Shaping a minibinder for a TrmB domain protein

How does a small helical protein cover a greasy patch while satisfying the charges around it? That is the problem at this site on the transcription regulator TrmB N-terminal domain-containing protein from unclassified Euryarchaeota. Structures here are computed, and each effect reflects a model's rating of the interface, with nothing measured.

Target sequence: MPINAERIRRLMEFGLTEYQARVYLTLLDLGPATASEIAPLSRVPRTRIYATVQQLHGKGLVEILPETPQRYKPVAFAAYLRATAQDLRGRASQLEANLDALSREFAILAQQQPEPRGGFEAMYGRRNVRERLIEMYDSARWEVIGIGTTKSPGRIMRAFGPNLIQKAKEGVALKYAFCFTPENREDVKTLLKYAEVRHIDFLMPVYMHVIDGQEFLMSHPIPDDDSFYKGDDIAIWTDDGAIARAMAQMATRIWETGTPAGEDLVAEARAPRHTAVTPSGS

Starting binder: MTRDERLLELYAEELRDTYEVLRSKLQDLVDDGDMSQEKADEIARLFKLDSDDFLESFRRYVESQ

Predicted starting complex, target first:
């Protein structure tokens, strides 16, 4: 049978509703057909057929043939995907071609309505925290300080490695401190190509980013794992200069206690001794 | 107390003051209706804004170096 639950589920994974999947699969079986021919075989209520076909036409999955009565022809799914990809690439190129001019125009308008100072926000979810961090890194002019968990080196490179690399090329000082472990060794080596990285024998309970002494983000990764996009993270962010500068001083002090990383130190990495405090009996 | 210990105490006082400001900013979100009191208390607990535990742990770590 051309319609079955597995095929419907697969089409729904690409964003079709159940009714849309049923009508589309029916058209693949029939070829060009009228709404009256589609309805009984698709098992979509007749009152819903015209809306469903119009929705499929709007997605580019159905063509309307110039006939009376109207007949609908399915577009091959591969052809639909290729056309969609081509359209998205074209729109991306158009945005890129206008990026600088539009950014300058909107920055001028934003300057006419100055942003309030001392913003403070709480954020929820790893994706939202990641998106804010990308914005913060893209705005960096002089210095980034990051103090993180043992999982941070990998997450940093996977989440915004291209942004970080671009900032290093622009001459922004990138300074990071982590507890090095055997598990994060390769990620630390990768980060060392672009940043000054130091080992601290201090397992941070949260991770912090300070940008230019003007923006600060502190987050609690939930869970603290390798995923750069999935998690129930909680973070606080502020661009209050007094708070950001105070936190920059603390981050700088933590970083200054660290041992500068070289390939030999990374090779000797071992499990952390501490969980934010010196162990009893140390 | 050594010179390094005195400098660390000054840094700890500055950071404690900053943590109090961060806690006050969370309360502003509650007062403005942007956050529940329960959520603000949870955030303060997670980031240790209501206690000196993190700041004391940091001080001890720096002193051990």

The binder lays two helices against the target. It has 65 residues, so every residue numbered above 100 is the target's. Each round mutates the running best, initially the starting binder, and only improvements are carried forward.

What does a larger ring do in round 1, Tyr61→Trp?

Prediction: The mutation is expected to hurt. On the second helix, Tyr61 touches target Phe202 and hydrogen-bonds to the backbone of Asp201. Tryptophan keeps Phe202 and reaches Thr257 but gives up Asp201, which may be the cost.

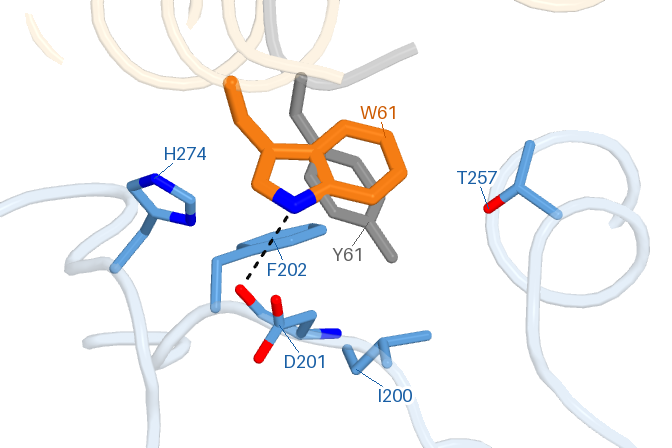
Tyr61→Trp near target Asp201, Phe202 and Thr257, with the old side chain gray, the new orange and target residues blue. Only one of the repeated predictions is pictured each time, with dashes for its possible hydrogen bonds; the text counts only contacts that most of the models share.

How about two leucines in round 2, Ile43→Leu and Tyr61→Leu?

Prediction: Computed affinity falls sharply. Binder Ile43 rests against target Ile234 and Ile236, and leucine branches differently; at 61 it removes both ring and hydroxyl. The variant cannot be placed reliably, and either change could be responsible.

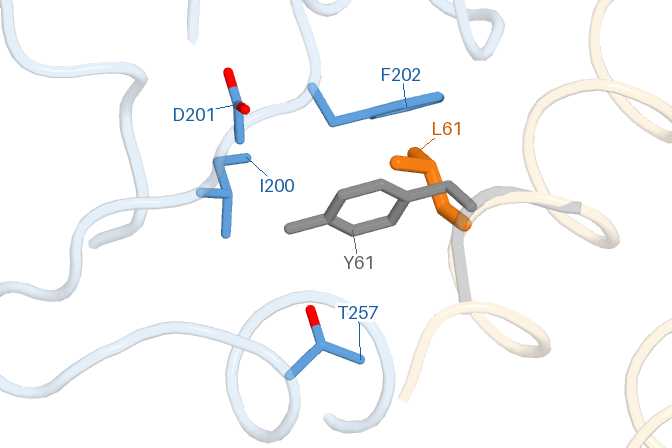
Tyr61→Leu overlaid on the earlier pose, near target Asp201 and Phe202.

Does exchanging positive side chains matter in round 3, Arg23→Lys?

Prediction: Modelled affinity drops. Arg23, on the first helix, has no lasting contact with the target, and the variant's placement is uncertain, so contacts do not explain this.

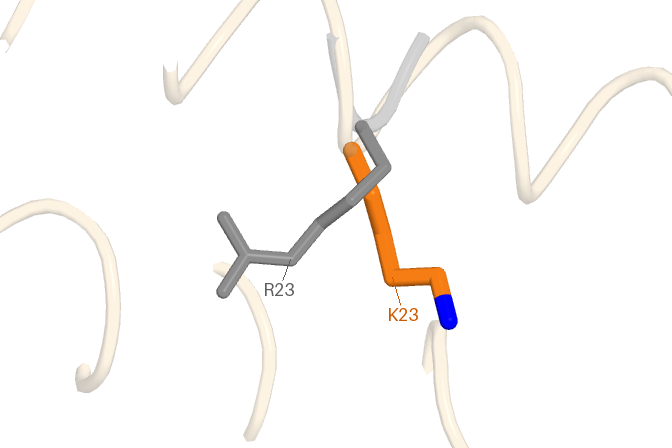
Arg23→Lys, with no target residue near enough to draw.

What follows from Leu15→Val and Leu29→Pro in round 4?

Prediction: The pair is expected to hurt. These first-helix leucines cover target Met250 and Phe120, respectively. No dependable arrangement emerges for the variant, but valine's shorter reach and proline's tendency to break helices are both plausible causes.

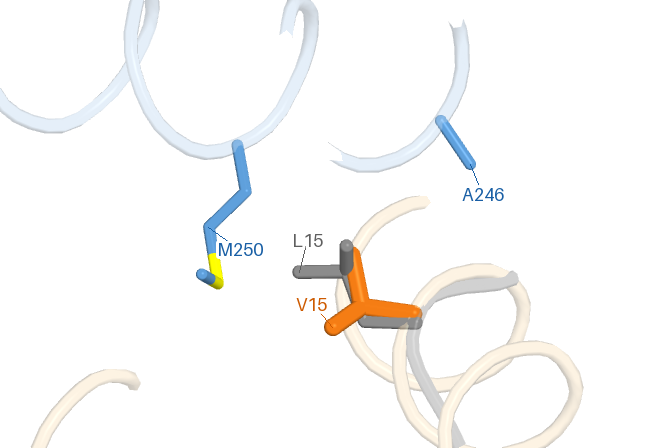
Leu15→Val overlaid on the earlier pose, near target Ala246 and Met250.

And a ring in place of a charge, Lys25→Phe, in round 5?

Prediction: Expected affinity falls steeply. Lys25, on the first helix, lies against target Phe120 and Ile243. Lysine offers a flexible hydrocarbon stem with a charged tip, and a rigid ring may not fit the same space, though its position is unresolved.

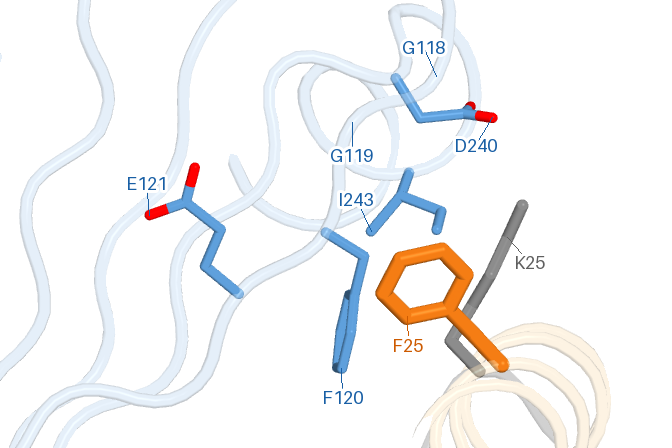
Lys25→Phe overlaid on the earlier pose, near target Phe120, Asp240 and Ile243.

What does shortening an acid do in round 6, Glu14→Asp?

Prediction: Computed affinity stays about level, and the running best stands. Glu14, on the first helix, only grazes target Gln249. Aspartate holds no steady contact, while binder Tyr11 picks up Gln249, so little seems to be at stake.

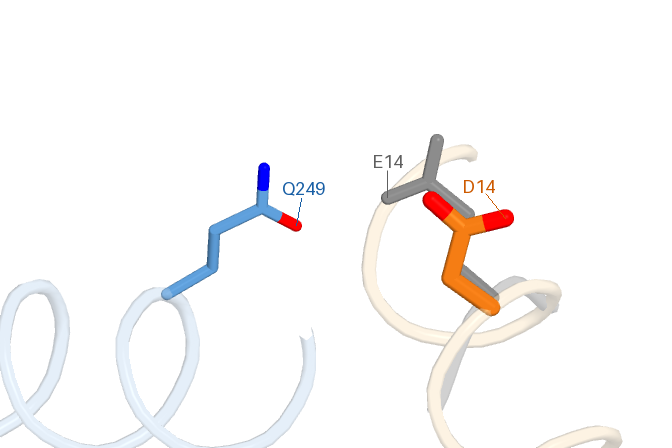
Glu14→Asp beside target Gln249.

What if a ring becomes an acid, Tyr11→Glu, in round 7?

Prediction: Modelled affinity rises, and Glu11 joins the running best. On the first helix, Tyr11 leans on target Arg253 and hydrogen-bonds to it. Glutamate keeps the contact and forms a salt bridge, a charge pairing that probably explains the gain. Elsewhere, binder Phe47 gains Ala235 and Gln65 gains Thr257, while Thr18 loses Met247.

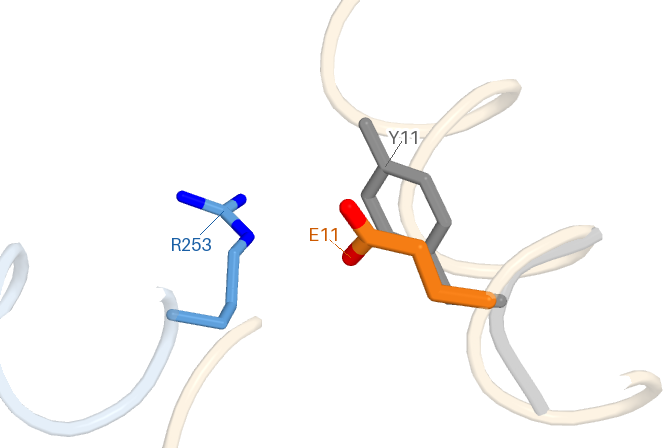
Tyr11→Glu beside target Arg253.

How do smaller side chains fare in round 8, Leu15→Gly and Lys25→Val?

Prediction: They are expected to hurt badly. Glycine removes the side chain covering target Met250, and valine shortens the one against Phe120. Both also favor helices less, a possible factor, although the new contacts cannot be established.

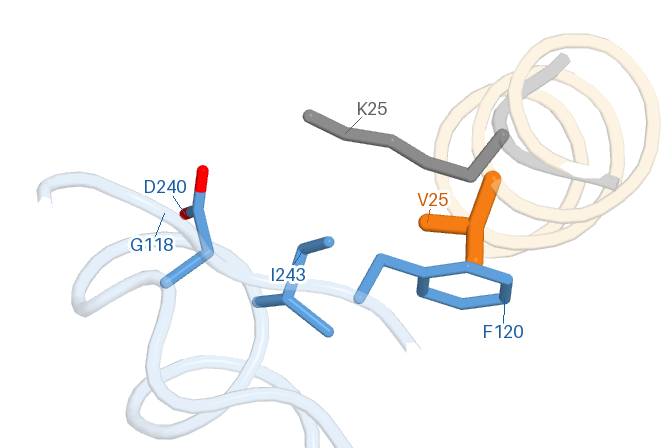
Lys25→Val overlaid on the earlier pose, near target Phe120 and Asp240.

What comes of Ala44→Leu and Leu46→Glu in round 9?

Prediction: There is a large fall in computed affinity. On the second helix, Ala44 has no steady partner, while Leu46 touches target His220. Added bulk or a poorly accommodated charge might be responsible; the modelled complex is too uncertain to say.

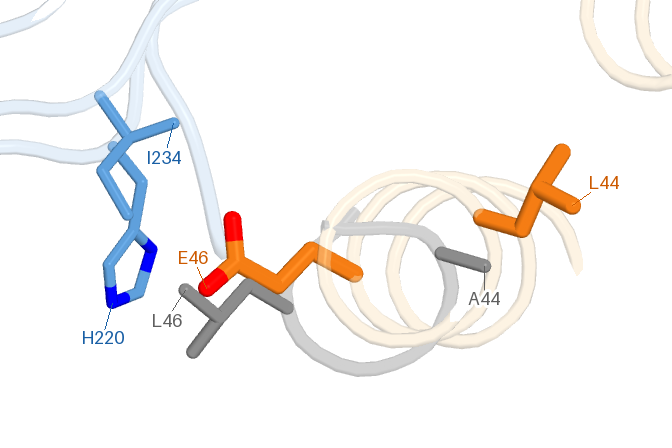
Leu46→Glu and Ala44→Leu overlaid on the earlier pose, near target His220 and Ile234.

What happens when round 10 combines Lys25→Phe with Ser57→Gln?

Prediction: Expected affinity plunges. Beforehand, Lys25 meets target Phe120 and Ser57, on the second helix, meets Phe202; afterward the binder has no trustworthy placement. Round 5 suggests that phenylalanine could suffice for the loss, leaving glutamine's effect unknown.

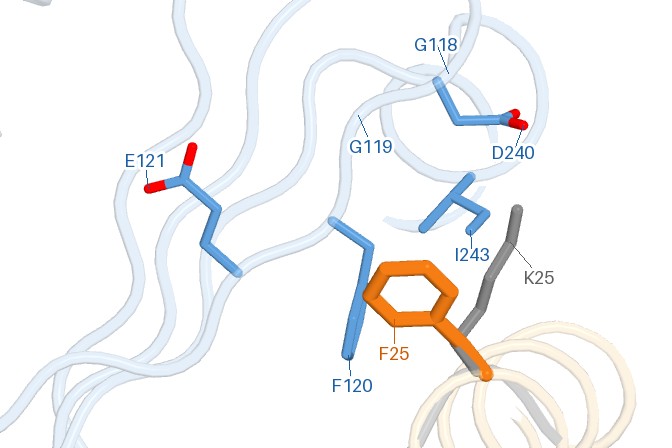
Lys25→Phe overlaid on the earlier pose, near target Phe120, Glu121 and Asp240.

What about two aromatic exchanges in round 11, Phe58→Tyr and Tyr61→Trp?

Prediction: Together they are expected to help, and both are carried forward. Tyr58 retains target Met250 and Ile254 but releases Arg253, which binder Leu8 now touches. Trp61 keeps Phe202, Thr257 and His274, adds Ile200 and Ile254, and hydrogen-bonds to Asp201, though the hydrogen bond to Thr257 goes. Tryptophan lacks the Asp201 bond in round 1, so its value may depend on the surrounding residues.

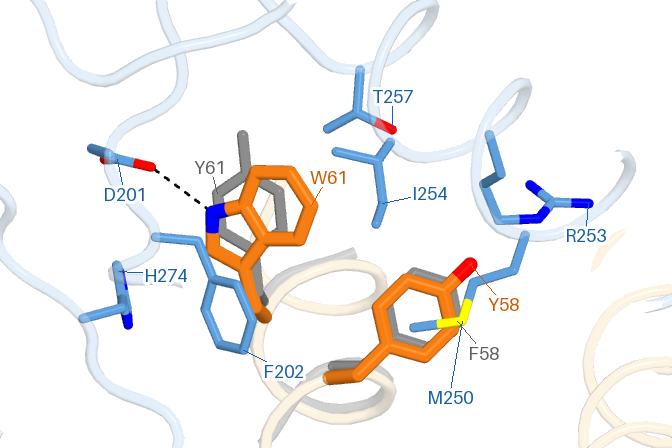
Tyr61→Trp and Phe58→Tyr among target Asp201, Phe202, Met250, Ile254 and Thr257.

Where do Glu14→Asn and Lys25→Val lead in round 12?

Prediction: Modelled affinity falls a long way. In the running best, Glu14 touches target Ala246 and Lys25 spans Phe120 and Ile243. The variant's contacts are unresolved. Suspicion again falls on losing lysine, although asparagine may contribute.

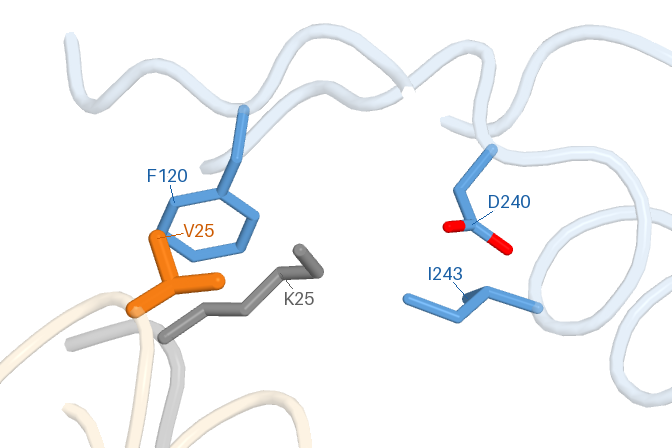
Lys25→Val overlaid on the earlier pose, near target Phe120, Asp240 and Ile243.

What do Asp53→Met and Trp61→Leu bring in round 13?

Prediction: The combination is expected to hurt. The binder shifts, and Met53 reaches target Phe202 and Ala276, where aspartate has no lasting partner. Leu61, however, keeps only Thr257. Losing the broad ring and its hydrogen bond probably outweighs what methionine adds.

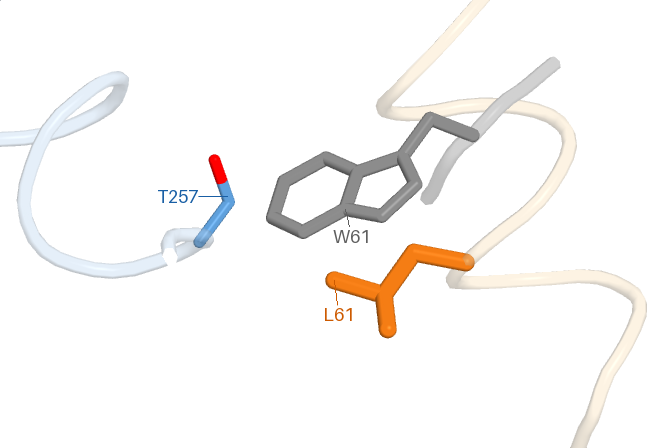
Trp61→Leu beside target Thr257, with the old binder overlaid on the new pose.

How does round 14 turn out, with Glu14→Asp and Val21→Asn?

Prediction: Computed affinity hardly moves, and neither mutation is kept. Asp14 only brushes target Ala246 and Gln249, while Asn21 touches Ile243 as valine does. Binder Lys25 gains a salt bridge to Asp240 and Phe47 loses Ile236, so gains and losses may cancel.

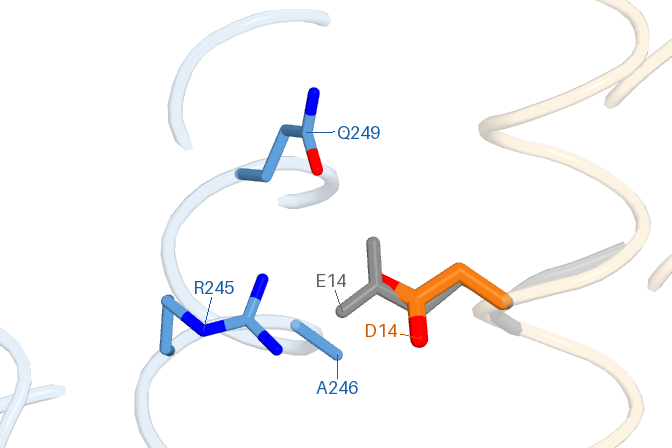
Glu14→Asp near target Arg245, Ala246 and Gln249.

How do larger side chains fare in round 15, Phe47→Trp and Ser57→Leu?

Prediction: Modelled affinity falls heavily. On the second helix, Phe47 nestles among target Val206, Met218, His220, Ile234 and Ile236, while Ser57 touches Phe202. Either replacement may crowd its neighbors, but the variant's position is too doubtful to tell.

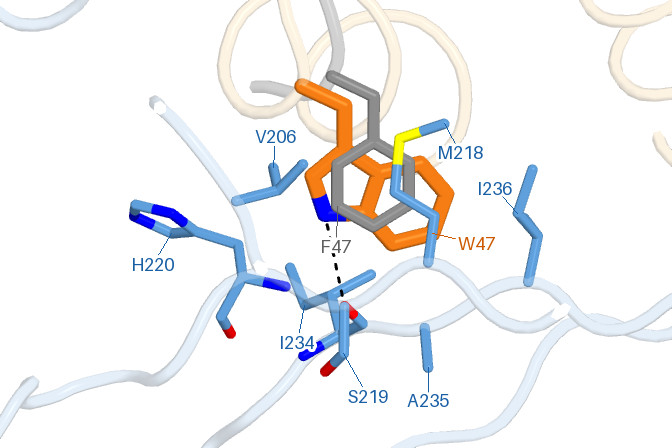
Phe47→Trp near target Val206, Met218, His220, Ile234 and Ile236.

What results from Glu11→Tyr and Leu22→Met in round 16?

Prediction: Expected affinity rises, and both enter the running best. Tyr11 trades the salt bridge for contact with target Met250, Arg253 and Ile254. Met22, on the first helix, keeps leucine's contact with Ile243 and adds Phe120. The binder shifts, and its Glu14 now pairs with Arg253. That handover may reconcile this result with round 7, though neither mutation can be credited alone.

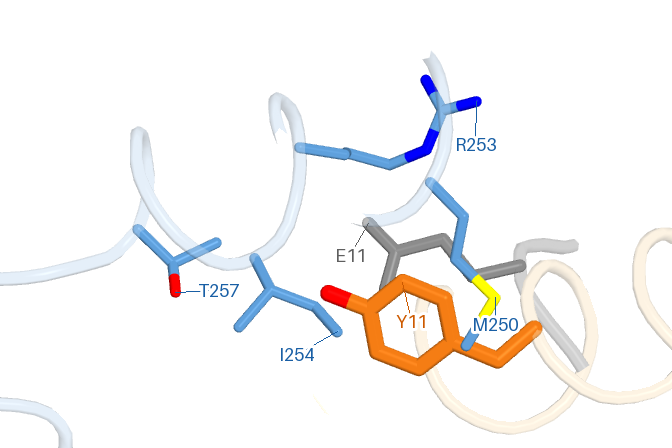
Glu11→Tyr near target Met250, Arg253 and Ile254, with the old binder overlaid on the new pose.

The overall best is this last design, which differs from the start by Leu22→Met, Phe58→Tyr and Tyr61→Trp. Its predicted affinity is far higher, and its interface is modelled with confidence.

Final binder: MTRDERLLELYAEELRDTYEVMRSKLQDLVDDGDMSQEKADEIARLFKLDSDDFLESYRRWVESQ

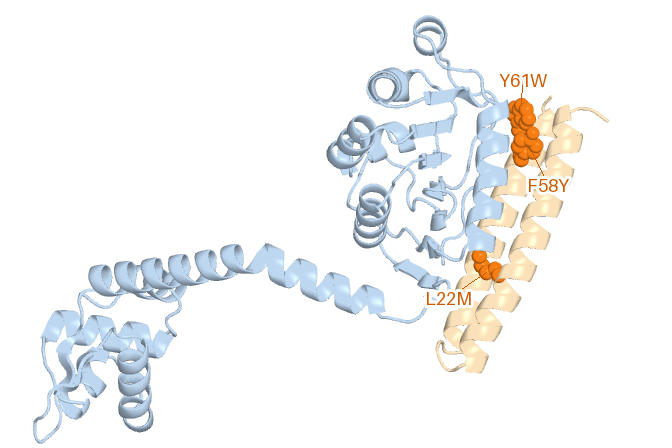
The final complex, with the target pale blue, the binder pale orange and side chains that differ from the start as orange spheres.

What, then, does this target want? The predictions favor hydrophobic side chains at binder positions 15, 22, 26 and 29, covering target Met250, Met247, Ile243 and Phe120. On the second helix they favor aromatic rings: Phe47 against Ile236, and Phe54, Tyr58 and Trp61 around Phe202, with 61 also hydrogen-bonding to Asp201. At the edges they favor an acid within reach of target Arg253, and lysine at 25, whose stem meets Phe120 and whose tip can pair with Asp240.

The predictions argue against phenylalanine at 25. Less firmly, because these mutations come in pairs, they discourage valine there, small residues at 15, proline at 29, an acid at 46, extra bulk at 47 or 57, and losing the ring at 61.